Mutating a minibinder against glutathione transferase

The binder covers a surface of glutathione transferase built from several helices and the loops beside them. One part offers aromatic and aliphatic side chains, and a neighboring stretch near the target's C-terminus offers charged and polar ones. The binder is a small helical protein of 63 residues.

Target sequence: MTASLKLISHKLCPYVQRAVIALKEKGVPFERIDIDLASKPEWFLKLSPLGKVPVLVVTNDRGEVALFESNVICEYIEETQGGAKLHPADPLKRAEHRAWMEFGSAILGDLWGLETTTDPATFDSKRQALVSKFARVEAALGAGPFFSGAQFSLVDAVFAPIFRYFDLFDELTEHGIFRDVPKVSAWRADLAKRPSVRSAVGADYPQLLRAFLVRHDAHLLKLAA

Starting binder sequence: KKEEMEKVFGRYELSDPELKERFRKETEEVGEIEDDEEFERRKKELDEEMNRAEGIQMWGMPK

Structure prediction before any mutation:
């Protein structure tokens, strides 16, 4: 009897998308349960006292375990599920991939500031930080189509949600973040074609992201022509 | 100034009732500040604090 998997989710969360992409790449069935982080249900708080998503609930013959931290969830999926390998076999290469997964989390930190600030100076500071971080990613990328060549990896799963933000942001303004990073731009385009990436969010994601920006009175919206 | 601070507070959807009530009280206090320069300084500080709180709540982001 195989374990059943439930992913506690939020429709806008880029960290949830990492886990969804990893599960879909492995061909693993799971239930996705979306919650409202502004009005967290009591059953969720009992499972996750920290109140954060994603949470992977693993149920097997021995009981139920709630796993938290998106990268930890991705590693659990990689270690326990069949299908394509999402990490390189070489331990040093694998450690390097894990470092880039953490770098993706640092990029998401800058994106929070970029998308929620009402202040032009803060916006430009975060824009410059993103330009700098993507320059480092550019230097690490090879020929593609994915981070490590032909094989889709957890680094790709981590970065695809980052790039999804820019599908909306590109429509709002000429932010210049990808101007000098042609390998990053090509990687973004290749990830956008991947079925696991395309299906990680619902069709309403662009409307929900725009509503999020509106609620924050985001400076990014004021740049839109 | 009071209406402006209500808009600042309204940009955030915080779930912790104690934290939300603390920020509501601070919002009211800042809204009572008469000095324009002090008001803008305190408004910015409170806005940044609420922004960090929501970021932690939503994604658990490190600082």
């Amino acid at each position: 009897m195989t374990a059943s998997l439930k992913l506690i989710s939020h429709k806008l969360c880029p960290y949830v998308q990492r886990a969804v992409i990893a599960l879909k790449e492995k061909g693993v069935p799971f239930e996705r349960i979306d919650i409202d982080l502004a009005s967290k249900p009591e059953w969720f708080l009992k499972l996750s006292p920290l109140g954060k998503v994603p949470v992977l609930v693993v149920t097997n013959d021995r009981g139920e375990v709630a796993l938290f931290e998106s990268n930890v969830i991705c590693e659990y999926i990689e270690e326990t599920q069949g299908g394509a390998k999402l990490h390189p076999a070489d331990p040093l290469k694998r450690a390097e991939h894990r470092a880039w997964m953490e770098f993706g989390s640092a990029i998401l930190g800058d994106l929070w500031g970029l998308e929620t600030t009402t202040d032009p100076a803060t916006f430009d500071s975060k824009r410059q930080a993103l330009v700098s971080k993507f320059a480092r990613v550019e230097a690490a990328l090879g020929a593609g189509p994915f981070f490590s060549g032909a094989q889709f990896s957890l680094v790709d799963a981590v970065f695809a949600p980052i790039f999804r933000y820019f599908d909306l942001f590109d429509e709002l303004t000429e932010h210049g973040i990808f101007r000098d990073v042609p390998k990053v731009s090509a990687w973004r385009a290749d990830l956008a074609k991947r079925p696991s990436v395309r299906s990680a969010v619902g069709a309403d994601y662009p409307q929900l992201l725009r509503a999020f920006l509106v609620r924050h009175d985001a400076h990014l919206l004021k740049l839109a022509a | 100034k009071k209406e402006e601070m209500e808009k600042v507070f309204g940009r955030y959807e915080l779930s912790d009732p104690e934290l939300k009530e603390r920020f509501r009280k601070e919002t009211e206090e800042v809204g009572e500040i008469e000095d324009d320069e002090e008001f803008e300084r305190r408004k910015k500080e409170l806005d940044e604090e609420m922004n960090r709180a929501e970021g932690i709540q939503m994604w658990g982001m490190p600082k």

In the starting complex, the binder's third helix lies against target W112 and reaches toward target L37 and the segment from L12 to Y15. The end of its first helix and the following loop meet target R215, H216 and D217, with further contacts to T118 and A38.

All structures and changes in binding described here come from computation, and none has been measured. Each mutant is made from, and compared with, the parent, meaning the best design up to that point. Mutations always refer to the binder.

1. E13K+G55A improves predicted binding. In the loop after the first helix, binder E13 forms a salt bridge with target R215; the lysine stays against that arginine but gives up the charge pairing. In the third helix, binder G55 only grazes target W112, whereas alanine rests its methyl group on the tryptophan. Alanine also favors a helix more than glycine does, so G55A is a plausible source of the gain, although the two mutations are not tested separately. Both are carried forward in the new parent.

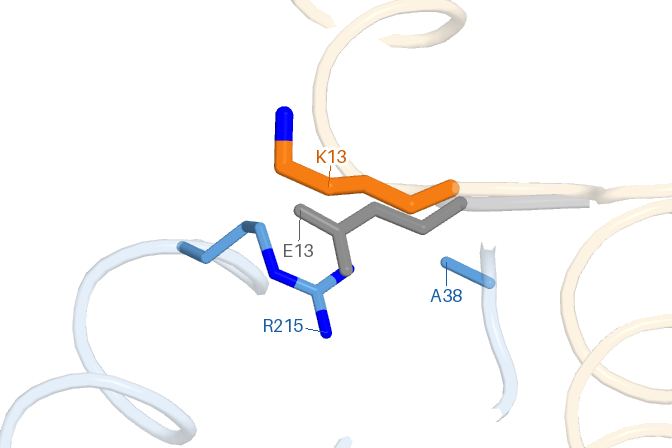
E13K beside target A38 and R215, with the old side chain in gray, the new one in orange and target residues in blue. Here and below, any dashes link polar atoms that lie close in one sampled model; some don't hold up in repeat predictions, and the text doesn't count them.

2. R11V+Q57R scores far below the parent. Binder R11, in the first helix, lies against target T118 and H216, forms a salt bridge with D217 and hydrogen-bonds through its backbone to R215. Binder Q57, in the third helix, hydrogen-bonds to the backbone of target L37. The mutant cannot be placed reliably on the target, so its contacts are unknown. Valine has neither the reach nor the charge to pair with D217, and arginine may fit poorly in the glutamine's place, but the loss cannot be divided between them.

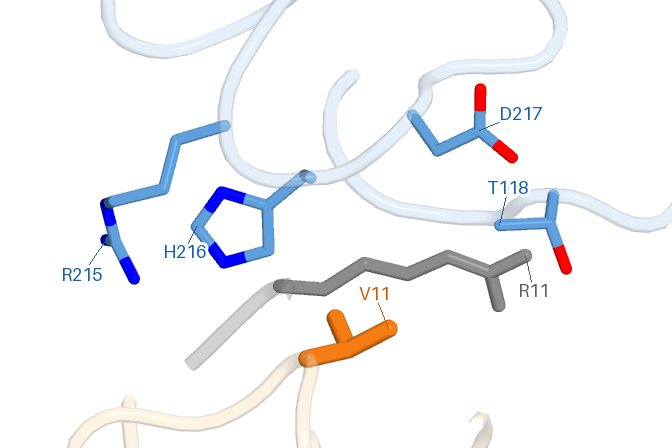
R11V, shown with target T118, R215, H216 and D217.

3. With L14M+E54Y, predicted binding is greatly reduced. Binder loop position 14 makes only a glancing contact with target A38, as either leucine or methionine. More changes in the third helix, where binder E54 lies on target W112, forms a salt bridge with R215 and hydrogen-bonds to H216. Tyrosine touches W112 and H216 and hydrogen-bonds to R215, but it cannot supply the negative charge. Binder R11 also loses its backbone hydrogen bond to target R215. These changes point to E54Y as the likelier cause, without clearing L14M.

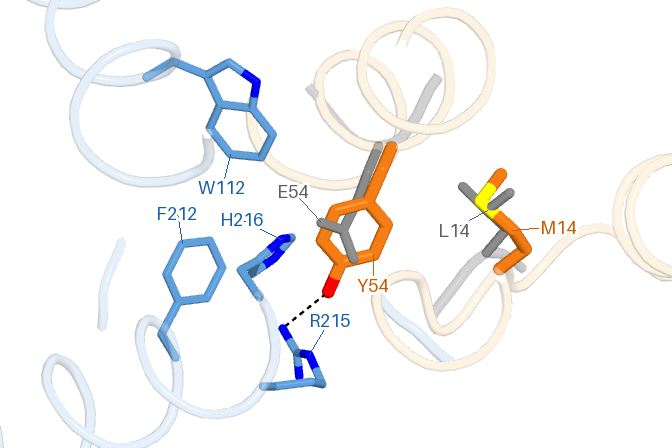
L14M+E54Y, with target W112, F212, R215 and H216.

4. S15V sharply reduces predicted binding. Serine and valine at this binder loop position both contact target A38. Elsewhere, binder M58 gains a contact with target F212, while binder Q57 loses its hydrogen bond to the backbone of target L37. A branched, nonpolar side chain may alter the loop enough to shift the third helix, but the contacts do not readily explain so large a loss.

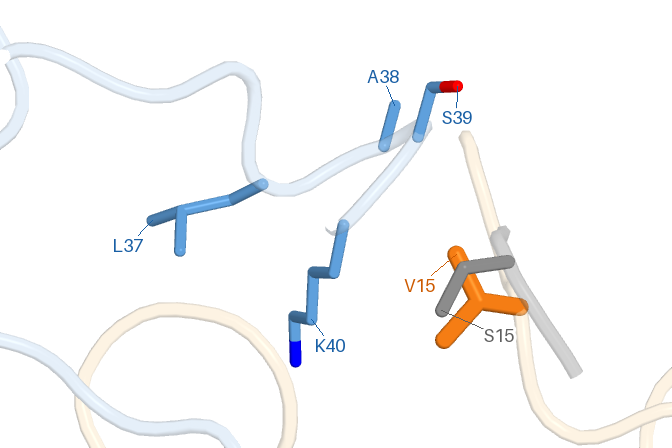
S15V next to target L37, A38, S39 and K40.

5. The mutant K13Q+M58K falls far below the parent. Glutamine at binder position 13 keeps the contact with target R215 and adds a hydrogen bond to it and a contact with A38, which looks harmless. Binder M58, in the third helix, spans target L37 and W112. Lysine there keeps only L37 and brings a positive charge close to target R215. Trading a hydrophobic contact for charge repulsion is the more probable explanation, though M58K is not tested alone.

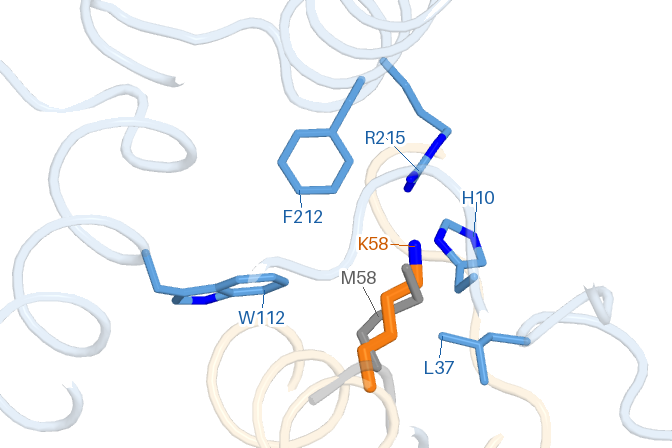
M58K among target H10, L37, W112, F212 and R215.

6. K7R leaves predicted binding essentially unchanged. This position in the binder's first helix makes no lasting contact with the target as either lysine or arginine. The exchange preserves the positive charge and has no interface interaction to disturb. The parent is kept, with its lysine.

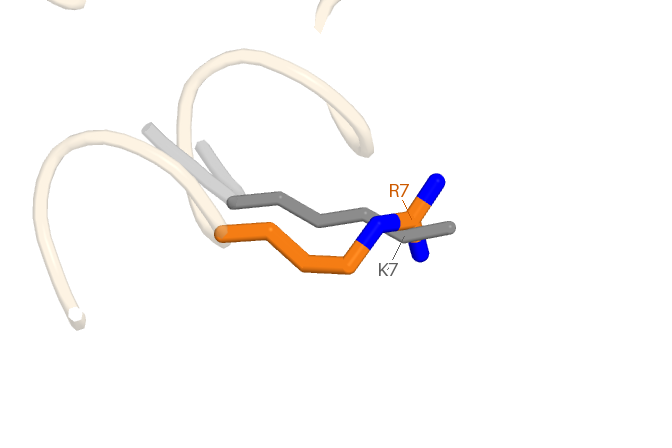
K7R, with no target residue near enough to be drawn.

7. N51H brings a large reduction in predicted binding. Binder N51, in the third helix, sits against target W112 and hydrogen-bonds to both W112 and T116. With histidine, no dependable model of the complex emerges. Histidine can also form hydrogen bonds, but its ring is larger and presents donors and acceptors in different places. The site therefore seems to depend on the size and geometry of the asparagine amide, and polarity alone is not enough.

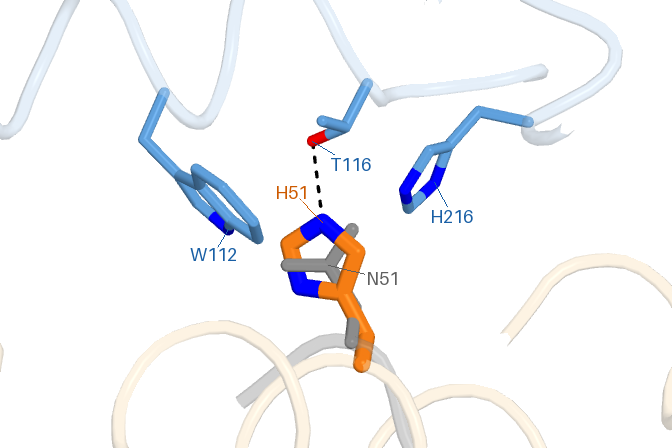
N51H near target W112, T116 and H216.

8. R11K scores below the parent. Lysine keeps the binder's backbone hydrogen bond to target R215 and the contact with H216, but loses the contact with T118 and the salt bridge with D217. The charge is the same, so the difference probably lies in arginine's longer reach and broad guanidinium group. The lysine-arginine exchange that makes no difference at binder position 7 has a cost here, where the side chain has specific partners.

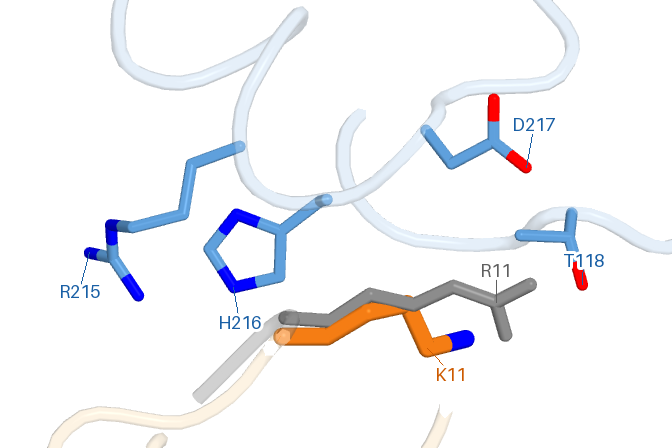
R11K, shown with target T118, R215, H216 and D217.

9. Predicted binding drops steeply with E54V+A55F. In the parent, these neighbors in the binder's third helix both touch target W112, and E54 also engages R215 and H216. The mutant's position on the target is too uncertain for contacts to be assigned. Valine can make neither of the glutamate's polar interactions, and phenylalanine may be too bulky for the space that alanine fills. Either could be enough to disrupt the interface.

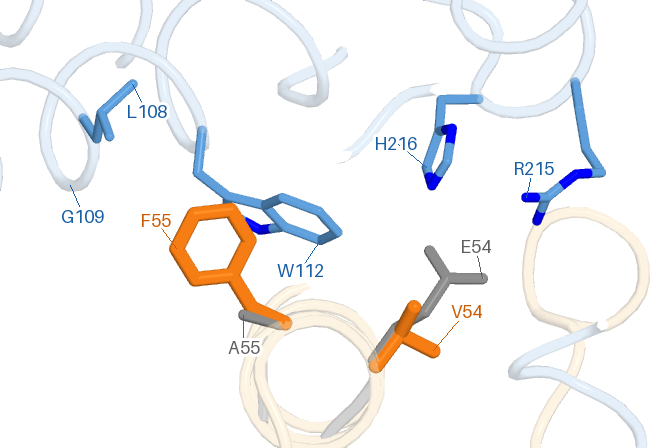
E54V+A55F laid onto the parent's pose, with target L108, G109, W112, R215 and H216.

10. G60E+M61S reduces predicted binding. Both positions lie in the loop after the binder's third helix. Binder G60 only brushes target K52, while glutamate reaches target Y15, E69 and S70, hydrogen-bonds to S70 and makes a backbone hydrogen bond with V53. It also sits close to the like charge of E69. Binder M61 rests on target Y15 and W112, whereas serine just skims Y15 and K52. Further off, binder D47 and I56 gain hydrogen bonds to target T118 and K52, respectively, but binder Q57 loses its bond to target L37 and binder W59 loses touch with target W112. The new hydrogen bonds apparently do not repay the lost hydrophobic contacts and the repulsion.

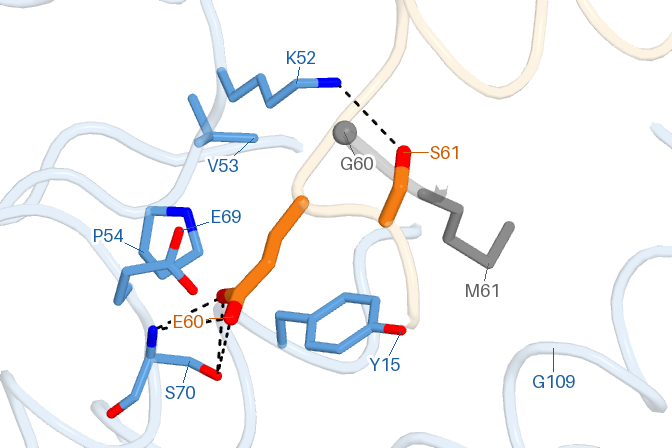
G60E+M61S, with target Y15, K52, V53, E69 and S70 among the residues drawn.

11. E54P ranks far below the parent in predicted binding, and the complex can no longer be modelled with confidence. Proline cannot reproduce the glutamate's salt bridge with target R215 or its hydrogen bond to H216. It also lacks the backbone NH that a helix needs, so it may distort the binder's third helix. This single mutation shows that position 54 is sensitive in its own right, and the missing carboxylate is common to the tyrosine, valine and proline mutants.

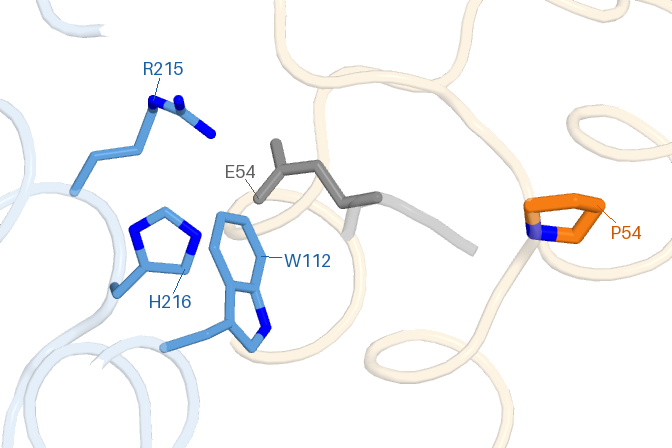
E54P laid onto the parent's pose, beside target W112, R215 and H216.

12. For G10Y+M58V, predicted binding is reduced. Position 10, in the binder's first helix, has only marginal contact with target R215 whether it is glycine or tyrosine. Valine at binder position 58 scarcely reaches target L37 and misses W112, both of which methionine contacts. Binder R11 gains a hydrogen bond to the backbone of target H216, while binder Q57 loses its bond to target L37. Taken with the M58K mutant, this suggests that position 58 needs both length and nonpolar character, although each result involves a second mutation.

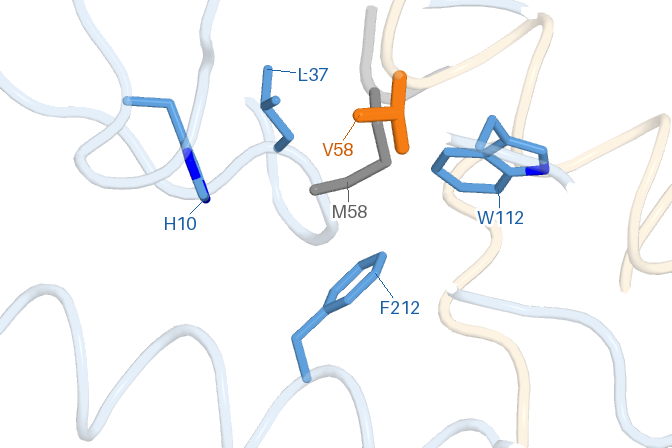
M58V among target H10, L37, W112 and F212.

13. M61L scores above the parent. In the binder's C-terminal loop, leucine keeps the methionine's contacts with target Y15 and W112 and adds one with G109. A glycine in a helix leaves a shallow hollow on the surface, and the branched end of leucine may fill it better than the slender, flexible methionine does. This would also fit the reduced predicted binding of the mutant with a small, polar serine here. M61L joins E13K and G55A in the parent.

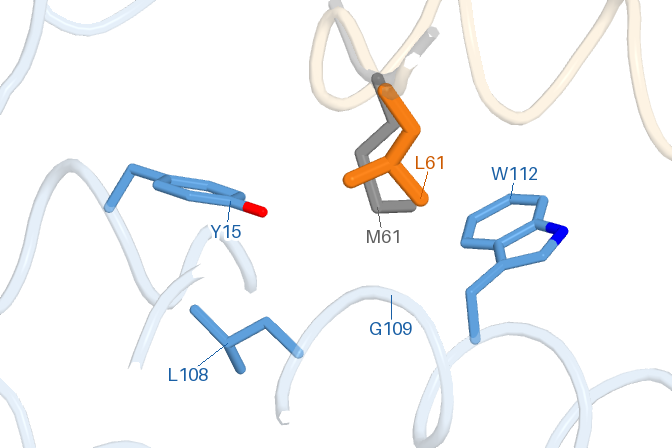
M61L with target Y15, L108, G109 and W112.

14. With E3A+K7R, predicted binding stays about level with the parent. Neither position in the binder's first helix holds a steady contact with the target, before or after mutation. The result agrees with that for K7R alone, and neither mutation is retained.

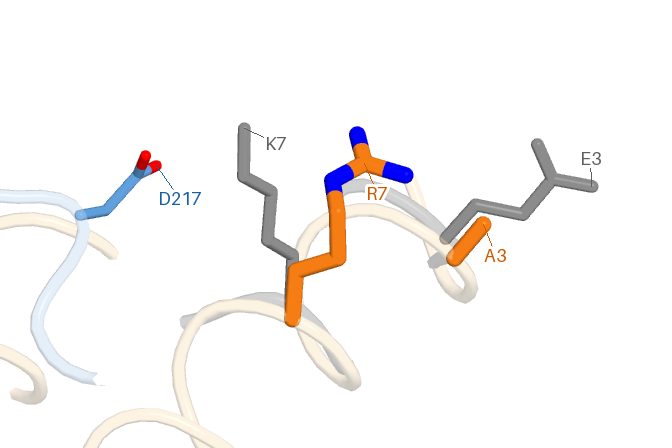
E3A+K7R, with target D217 the only target residue drawn.

15. Y12D+K13P greatly reduces predicted binding. In the parent's loop after the first helix, Y12 lies on target H216, and K13 touches target A38 and R215 despite sharing the arginine's charge. No trustworthy placement is found for the mutant. Aspartate removes the aromatic surface offered to H216, and proline restricts the backbone near binder R11. Either might unsettle this part of the interface, and their effects cannot be separated.

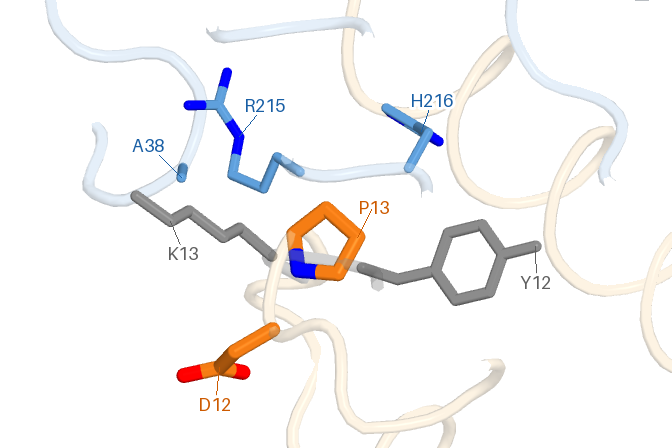
Y12D+K13P near target A38, R215 and H216.

16. G60L scores well below the parent, a large loss in predicted binding. Where the binder's glycine lightly touches target K52, leucine instead contacts W112. Its neighbors lose ground, as binder W59 parts from target H10 and binder L61 from target G109. Glycine can adopt backbone angles that are unfavorable for other residues, and it may let the chain turn out of the third helix so that both neighbors sit well. The G60E+M61S mutant, in which W59 also loses a contact, is consistent with this reading.

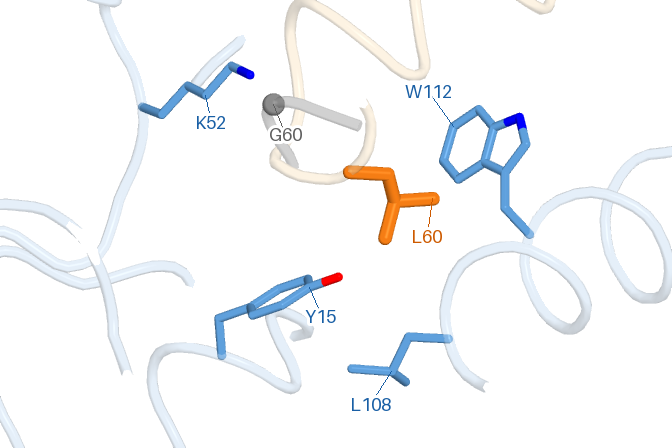
G60L, shown with target Y15, K52, L108 and W112.

17. E3A on its own has no appreciable effect on predicted binding. Neither glutamate nor alanine makes a persistent contact with the target from this early position in the binder's first helix, so the negative charge appears dispensable. The parent stays as it is.

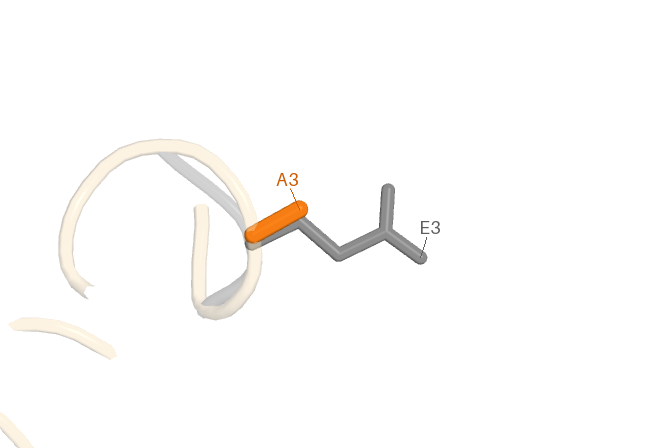
E3A, with no target residue close enough to appear.

18. Under W59S, predicted binding is severely reduced. Binder W59, in the third helix, nests among target H10, L12, C13, P14, Y15, L37 and W112. The serine mutant yields no reliable arrangement of the two proteins. A small hydroxyl side chain would leave this largely nonpolar pocket empty, which suggests that the indole ring is a principal anchor. The mutation is not kept.

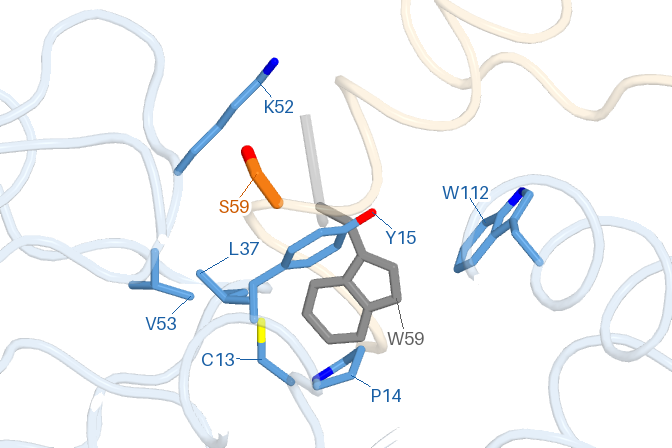
W59S, with target C13, P14, Y15, L37 and W112 among the residues drawn.

The best design overall is the mutant from step 13, which differs from the start by E13K+G55A+M61L. Its predicted binding is improved over the starting design, and its interface is modelled with confidence.

Final binder sequence: KKEEMEKVFGRYKLSDPELKERFRKETEEVGEIEDDEEFERRKKELDEEMNRAEAIQMWGLPK

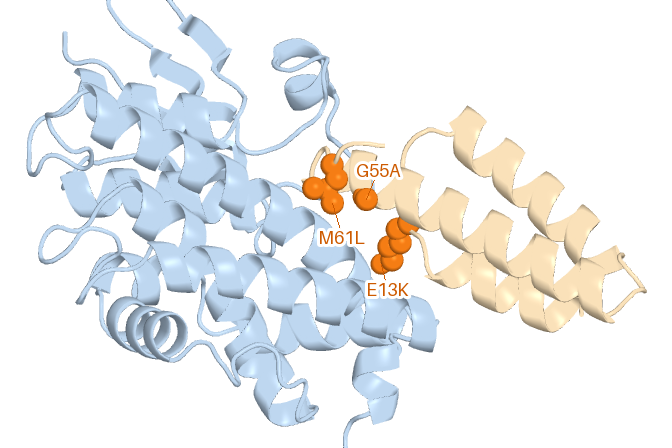
The whole final complex, with the target in pale blue, the binder in pale orange and the side chains that differ from the start as orange spheres.

The predictions favor a binder that fills the target's nonpolar pocket and surrounds target W112 with well-fitting side chains. Tryptophan at binder position 59 occupies the pocket formed by target L12 to Y15 and L37. Leucine is preferred to methionine at 61, against target Y15, G109 and W112. A long nonpolar residue at 58 and alanine at 55 also appear suitable, though the evidence for them comes from paired mutations.

On the polar side, the predictions favor arginine at binder position 11 for target T118 and D217, glutamate at 54 for target R215 and H216, and asparagine at 51 for target W112 and T116. They also favor keeping glycine at 60 and serine at 15 in the binder's loops, while positions 3 and 7 tolerate the changes tried. They argue against shrinking the hydrophobic anchors, putting proline at 54, or replacing a closely matched polar group with an approximate substitute. A new contact is expected to help little if making it displaces those already in place.